# Side-chain replacements at a nanobody interface

The target was a bifunctional inhibitor/plant lipid transfer protein/seed storage helical domain-containing protein from Amborella trichopoda.

Target sequence: MKIPYFSVLLSFVLLVSSGLPSANGACDISTLTPCGSAFYNSQPPTPTCCSRLLDQQSCYCQYLKDPRYSGIINSPNGKSILRACKVPIPRC

Starting nanobody, numbered sequentially along the chain: QVQLQESGGGLVQPGGSLRLSCAASGSDIILLIPGWYRQTPGNQRELVATILPGGSTNYADSLKGRFTISRENAENTVYLQMNSLKPEDTAIYYCKYEVLLAGSPPRDYWGQGTQVTVSS

Structure prediction before any mutation:
């Protein structure tokens, strides 16, 4: 048998491993609390705020479907902050 | 922490109008669902109105058509427009915000209350 199962298994394992991003599987809108002054007082977003917005960008469509959170992201200030932090405005 | 500042209460004649406002402030917070509640002596606080961030409103059935809740997102302010006031509307009015703090479940924060008195 000349087909090495280890080469095929290693390729499959590497493909699966390369598709796993670190530590971004859970959505937690409370991580955005450093953005409060930008959300509500039209202050420029801090570097911490921008970092948290970028880390959570895969969660925005989930947030937009939640009646408790949707007005935070979809507000004029929320959209302005996403632009200032260079985070794409989500299309859901 | 979170500070809620109510204003706009006072004495008014039956049939009159008042506009209550509640401004929220605090560091590192996310403001969720605001609402207005009222309390007469010897009774529990009762719901008056809430408003979702998307603008959907909920009112106590007994107040239909007379009270309007609205919000100003850029100023962290929620309003209660109270029209056609009756003596039975006499109460202390409290604003409430559901608030997120980092690393905590959402919590309710209450203002100090503002007195509304409708003289008969």
């Amino acid at each position: 048998m000349k087909i090495p199962y280890f080469s095929v298994l290693l390729s499959f394992v590497l493909l699966v491993s390369s598709g796993l991003p670190s530590a971004n599987g859970a959505c937690d809108i409370s991580t955005l609390t450093p953005c409060g002054s930008a959300f509500y007082n039209s202050q420029p977003p801090t570097p911490t705020c921008c970092s948290r917005l970028l880390d959570q960008q895969s969660c925005y469509c989930q947030y937009l479907k939640d009646p408790r959170y949707s007005g935070i992201i979809n507000s004029p200030n929320g959209k302005s902050i996403l632009r200032a932090c260079k985070v794409p405005i989500p299309r859901c | 922490q979170v500070q809620l500042q109510e204003s706009g209460g006072g004495l008014v004649q039956p049939g009159g109008s008042l506009r209550l406002s509640c401004a929220a402030s605090g560091s590192d917070i996310i403001l969720l669902i605001p609402g207005w509640y009222r309390q007469t002596p010897g009774n529990q606080r009762e719901l008056v109105a809430t408003i979702l961030p998307g603008g959907s409103t909920n009112y106590a059935d007994s107040l239909k058509g007379r009270f309007t809740i609205s919000r100003e997102n850029a100023e962290n302010t929620v309003y209660l427009q109270m029209n056609s006031l009756k003596p039975e509307d006499t109460a202390i009015y409290y604003c409430k915000y559901e608030v997120l703090l980092a690393g905590s479940p959402p919590r309710d924060y209450w203002g100090q209350g503002t007195q509304v008195t409708v003289s008969s």

All structures and outcomes here were computed, and none was tested experimentally.

## 1. G103H/P106W

In the binder's CDR3, G103 grazed target S30 and P106 grazed target R68. Relative to the starting design, the first incumbent, G103H/P106W was predicted to bind far worse. No reliable pose emerged, perhaps because the loop's shape depended on glycine or proline. As after every loss, the incumbent was kept.

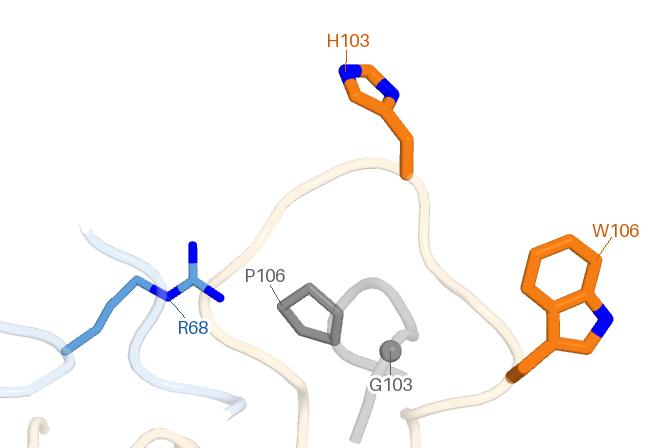
G103H and P106W with target R68, showing old side chains in gray, new ones in orange and target residues in blue. Here and below, any dashes link polar atoms that lie close in one sampled model; some don't hold up in repeat predictions, and the text doesn't count them.

## 2. I29G/I33F

In CDR1, binder I29 brushed target T33, G36 and Y40, while I33 rested against target R68. Against the incumbent, I29G/I33F lost heavily on predicted affinity. The model could not place it confidently. Glycine may have loosened the loop, or phenylalanine may have fitted poorly.

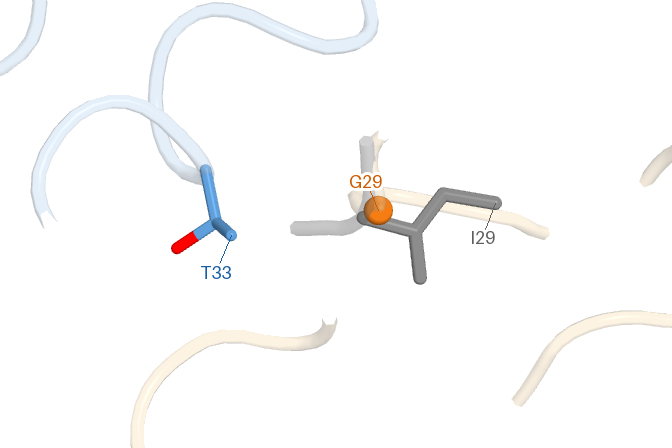
I29G with target T33.

## 3. L31P/G54Y

Binder L31 in CDR1 lay against target Y40 and hydrogen-bonded to it through the backbone. G54 in CDR2 had no consistent contact. The predicted effect of L31P/G54Y on binding was favorable, and this mutant became the incumbent.

P31 kept both interactions. Y54 hydrogen-bonded to the backbone of target F39 and nestled against Y40, G71, I72 and S75. Binder I30 gained target F39 and framework N73 gained target Y40, while P53 left target G71. Tyrosine probably filled unused space with its ring while offering a polar tip, though proline may also have helped by stiffening CDR1.

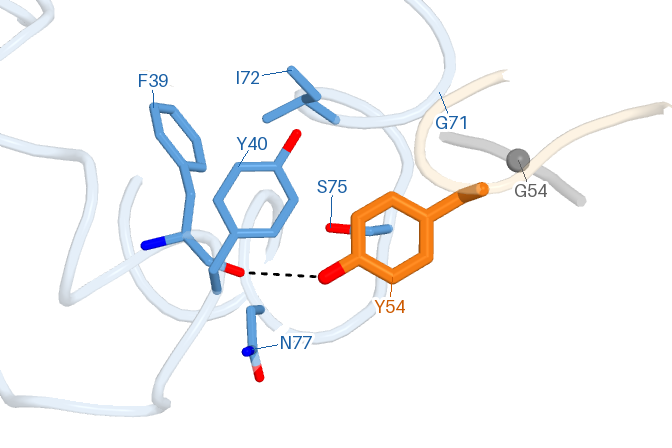
G54Y with target F39, Y40, G71, I72 and S75.

## 4. L32E/Y54T

Binder L32 in CDR1 leaned on target R68 and Y69, and Y54 occupied its site beside target F39 and Y40. For L32E/Y54T, the model expected binding to fall sharply. There was no dependable pose. Threonine lacks tyrosine's reach, and glutamate may have suited the packing poorly despite the nearby arginine.

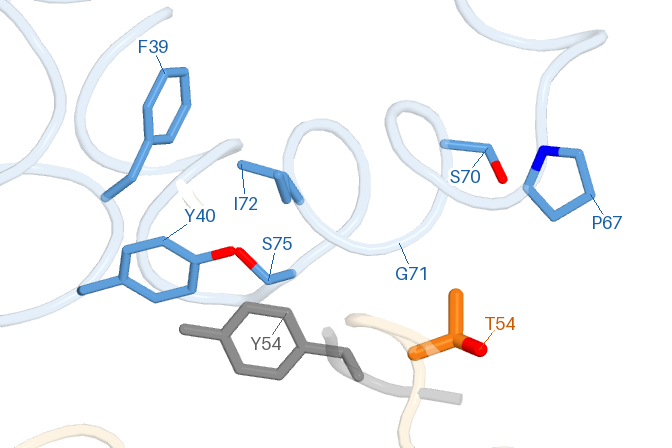
Y54T with target F39, Y40, G71 and I72.

## 5. I30G/S104G

Binder I30 in CDR1 covered target T33, G36 and F39, while S104 in CDR3 skimmed target S30. Relative to the incumbent, I30G/S104G was predicted to bind much more weakly. Its placement was uncertain. Target G36 has no side chain, leaving room that isoleucine probably filled and glycine could not.

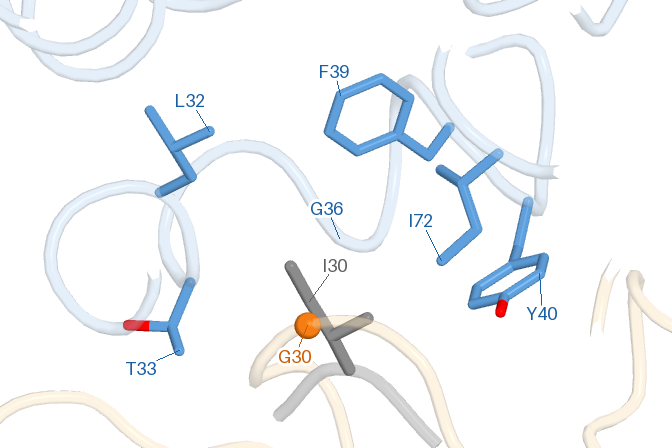
I30G with target T33, G36 and F39.

## 6. L100T/S104L

In CDR3, binder L100 sat against target I29 and S30, and S104 lightly touched that same serine. Against the incumbent, L100T/S104L lost by a wide margin on modelled affinity. No trustworthy complex resulted. The shorter, more polar threonine may have given up hydrophobic contact that a leucine elsewhere could not restore.

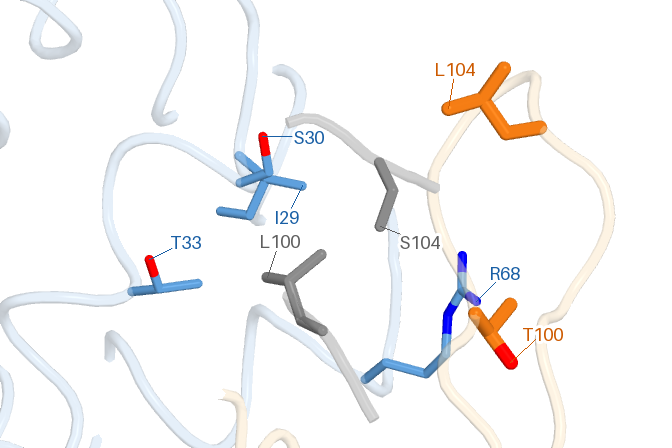
L100T and S104L with target I29, S30 and T33.

## 7. I30L/L32Y

Both replacements fell in CDR1, where I30 met target T33, G36 and F39, and L32 met target R68 and Y69. The computed effect of I30L/L32Y was severely detrimental. The binding mode was unresolved. Both new side chains can pack against nonpolar surfaces, so shape may have mattered as well as hydrophobicity.

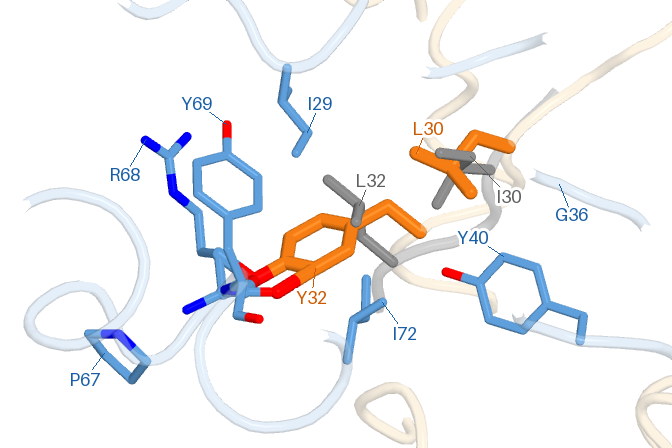
I30L and L32Y with target G36, Y40, R68 and Y69.

## 8. D28G/Y54V

Binder D28 in CDR1 grazed target T33 and P34, while Y54 spanned target F39, Y40, G71, I72 and S75. For D28G/Y54V, the model expected binding to drop steeply. G28 still brushed target T33, but V54 retained only G71, without the hydrogen bond. Binder N73 also lost target Y40. Valine was probably too short for this site, although G28 may have contributed.

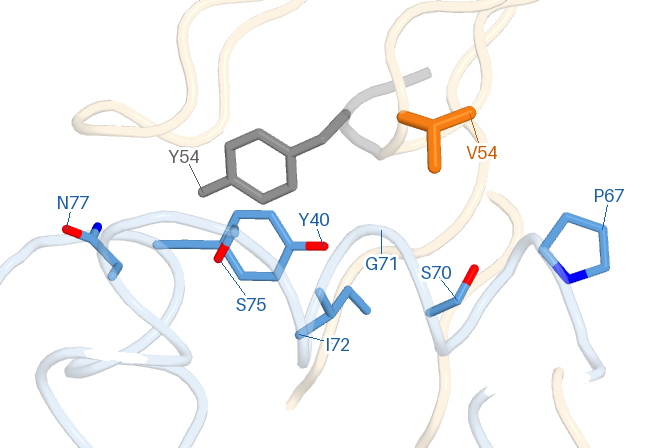
Y54V with target Y40, G71, I72 and S75.

## 9. L52Y/P53W

In CDR2, binder L52 skimmed target P67 and R68, and P53 contacted target Y40, R68 and I72. Relative to the incumbent, L52Y/P53W was predicted to bind worse. Y52 settled on target P67, W53 on Y40, G71, I72 and S75, and framework N76 on Y40. However, binder Y54 lost its hydrogen bond and its packing with target Y40 and I72. Tryptophan apparently competed for its neighbor's site.

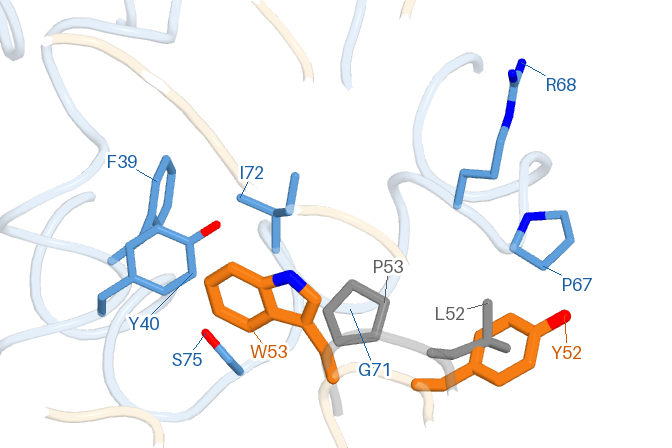
L52Y and P53W with target Y40, P67, G71, I72 and S75.

## 10. I33L/L52H

Binder I33 rested on target R68, and L52 lay at the fringe of target P67 and R68. Against the incumbent, I33L/L52H lost badly on predicted affinity. L33 made no lasting contact, and H52 only grazed target P67. Binder L32 and P53 both lost target R68, and Y54 lost target Y40. The nonpolar stem of that arginine seemingly needed a precise fit, which either replacement could have disturbed.

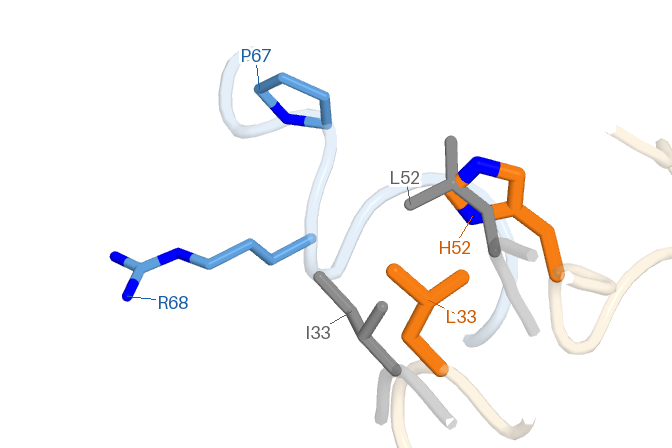
I33L and L52H with target P67 and R68.

## 11. I29S/L32I

In CDR1, binder I29 lightly touched target T33 and G36, while L32 pressed against target R68 and Y69. The modelled effect of I29S/L32I was strongly unfavorable. No convincing pose was found. Isoleucine branches closer to the backbone than leucine and may have fitted poorly, or serine may have deprived the loop of internal support.

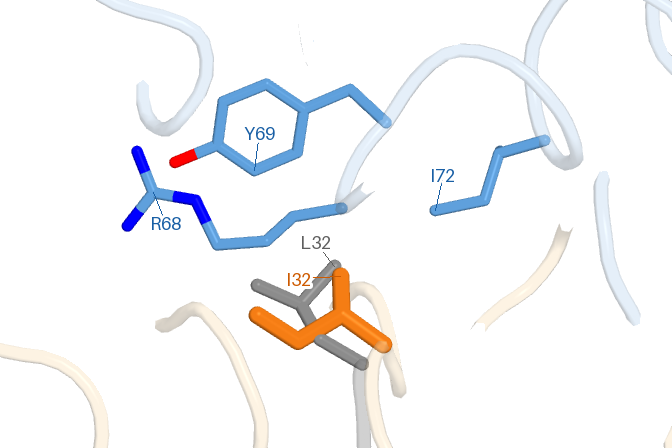
L32I with target R68, Y69 and I72.

## 12. D28T/L52Y

Binder D28 brushed target T33 and P34, and L52 brushed target P67 and R68. For D28T/L52Y, the model expected binding to fall a long way. The mutant had no reliable placement, which such faint original contacts did not explain.

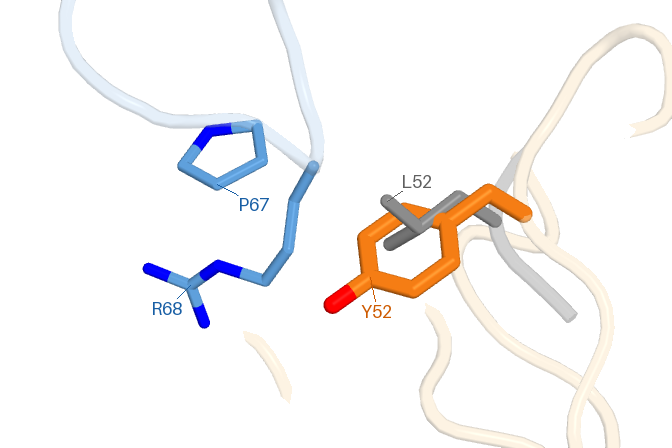
L52Y with target P67 and R68.

## 13. L32T/L101Q

Binder L32 lay against target R68 and Y69, while L101 in CDR3 grazed target S30 and T33. Relative to the incumbent, L32T/L101Q was predicted to bind far less well.

Q101 kept those light contacts, but T32 held only target Y69. Binder Y54 lost its hydrogen bond, and both it and N73 left target Y40. Binder I30 and N76 gained that tyrosine, and P53 gained target G71. The smaller threonine may have let the binder shift into a poorer fit.

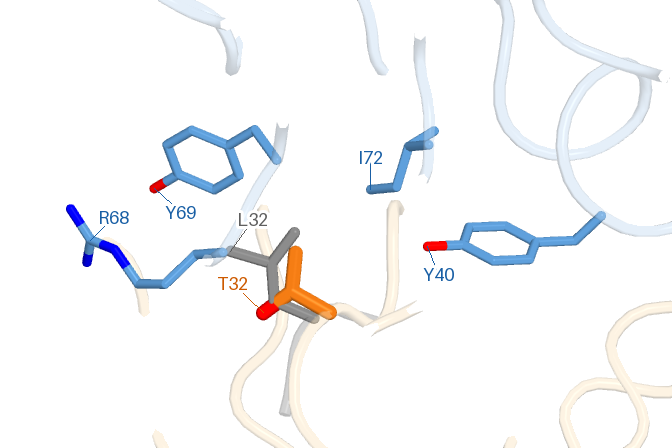
L32T with target Y40, R68 and Y69.

## 14. L32E/P106E

Binder L32 packed against target R68 and Y69, both of which P106 skimmed from CDR3. Against the incumbent, L32E/P106E lost substantially on computed affinity. Its pose was indeterminate. Binder E98 already formed a salt bridge with target R68, so further acids may have sacrificed packing for little electrostatic return.

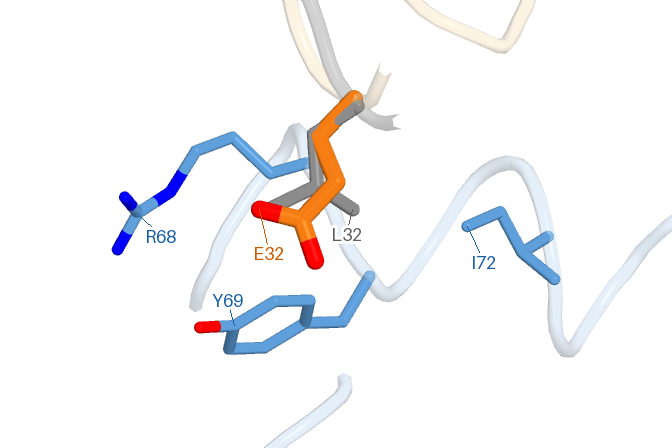
L32E with target R68, Y69 and I72.

## 15. D28Q/I33F

In CDR1, D28 made glancing contact with target T33 and P34, and I33 abutted target R68. The predicted effect of D28Q/I33F was highly detrimental. The model settled on no clear pose. This echoed the earlier I33F mutant and suggested a poor fit for the ring, though neither tested it alone.

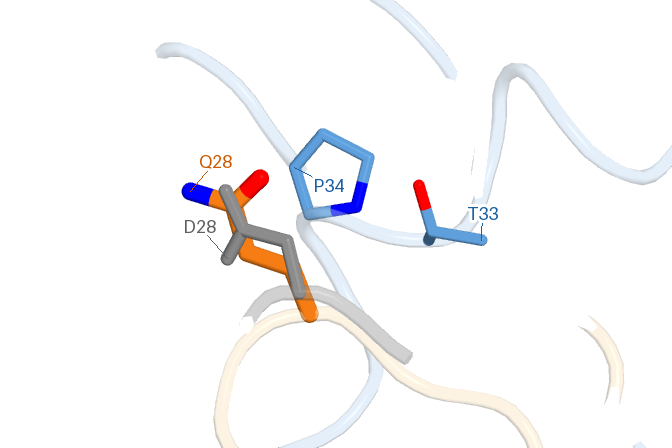
D28Q with target T33 and P34.

## 16. P34M/L101R

Binder P34 in CDR1 had no consistent target contact, and L101 in CDR3 grazed target S30 and T33. For P34M/L101R, the model expected binding to rise greatly, and this mutant became the incumbent.

M34 remained off the interface, and R101 kept the same faint contacts. Elsewhere, framework A74 gained a backbone-to-backbone hydrogen bond with target Y40 and packed against N41, while binder I30 exchanged target F39 for Y40. The replaced residues' own contacts did not explain the gain. Methionine commonly packs into the nanobody core here and may have reseated CDR1, but arginine could also have contributed.

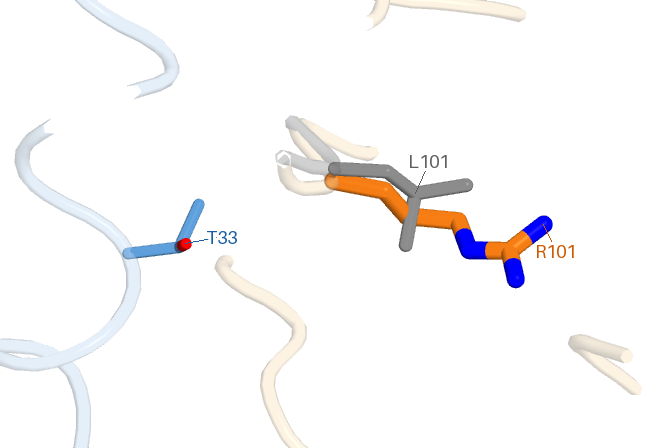
L101R with target T33.

## 17. I33W/P53W

Binder I33 and P53 both contacted target R68, with P53 also touching target I72. Relative to the new incumbent, I33W/P53W was predicted to bind much worse. No credible pose remained. The bulky indole rings probably crowded a region suited to compact side chains.

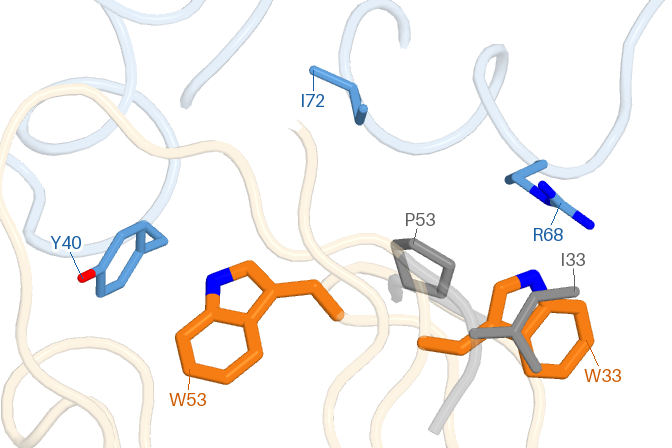
I33W and P53W with target Y40, R68 and I72.

## 18. P31L/Y54G

These replacements restored the starting residues. Binder P31 had packed and hydrogen-bonded with target Y40, and Y54 had filled the site between target F39 and S75. Against the incumbent, P31L/Y54G lost heavily on expected affinity. The pose became uncertain. The pair evidently still mattered alongside M34 and R101, and losing tyrosine's broad contact was a plausible cause.

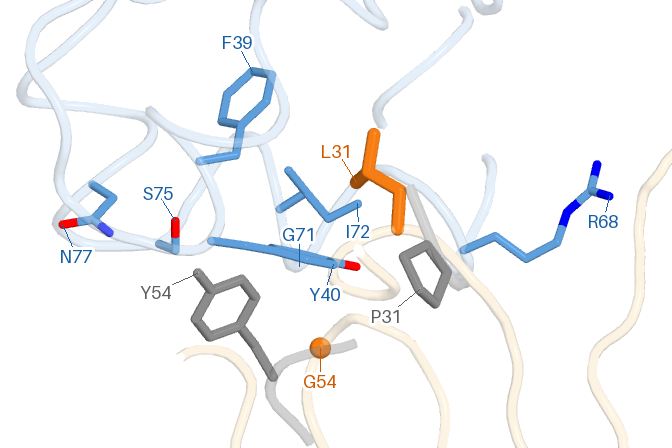
P31L and Y54G with target F39, Y40, G71, I72 and S75.

## 19. D28N/P53S

Binder D28 brushed target T33, while P53 sat against target R68 and I72. The modelled effect of D28N/P53S was very unfavorable. N28 grazed target T33 and P34, and S53 turned to target Y40, packing and hydrogen-bonding there. Binder I30 lost target G36, A74 lost target N41, and L100 lost target T33. The new hydrogen bond apparently could not offset the lost packing, although N28 may have shared responsibility.

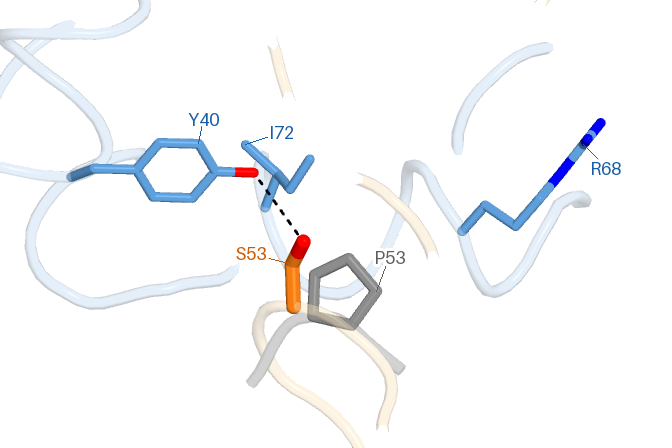
P53S with target Y40, R68 and I72.

## What the predictions favored

The best design carried L31P/P34M/G54Y/L101R. It had a confidently modelled interface and was predicted to bind far better than the starting nanobody.

Final sequence: QVQLQESGGGLVQPGGSLRLSCAASGSDIIPLIMGWYRQTPGNQRELVATILPYGSTNYADSLKGRFTISRENAENTVYLQMNSLKPEDTAIYYCKYEVLRAGSPPRDYWGQGTQVTVSS

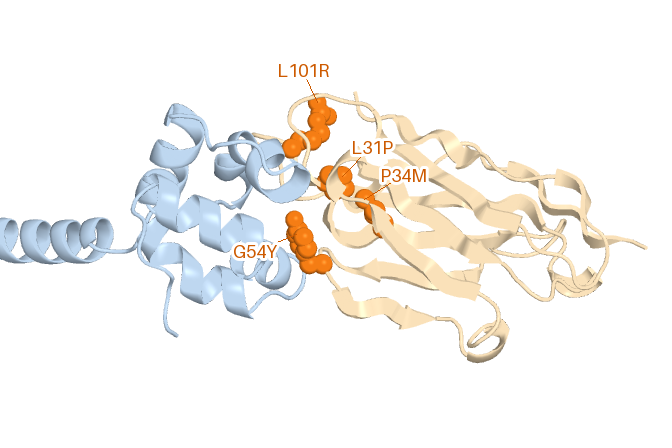
The whole final complex, with the target pale blue, the binder pale orange and side chains that differ from the start as orange spheres.

The predictions favored surrounding target Y40, on a helix, with binder I30, P31, Y54 and N73, supported by backbone hydrogen bonds from P31 and A74. Position 54 preferred tyrosine, long enough to reach the backbone of target F39 while covering G71, I72 and S75.

Around target R68, in a loop, they favored compact nonpolar side chains at binder L32, I33 and P53, with E98 supplying the salt bridge. Along the helical stretch from target I29 to G36, they favored aliphatic packing by binder I30 and L100, plus a backbone hydrogen bond from G103 to target S30. M34 and R101 were worth keeping together, despite little direct contact.

The changes to avoid were small residues at binder position 54, bulky rings at 33 or 53, and extra acids near target R68. Even swaps between leucine and isoleucine in CDR1 accompanied large predicted losses. Since every mutant carried paired replacements, these preferences for individual positions remained inferences.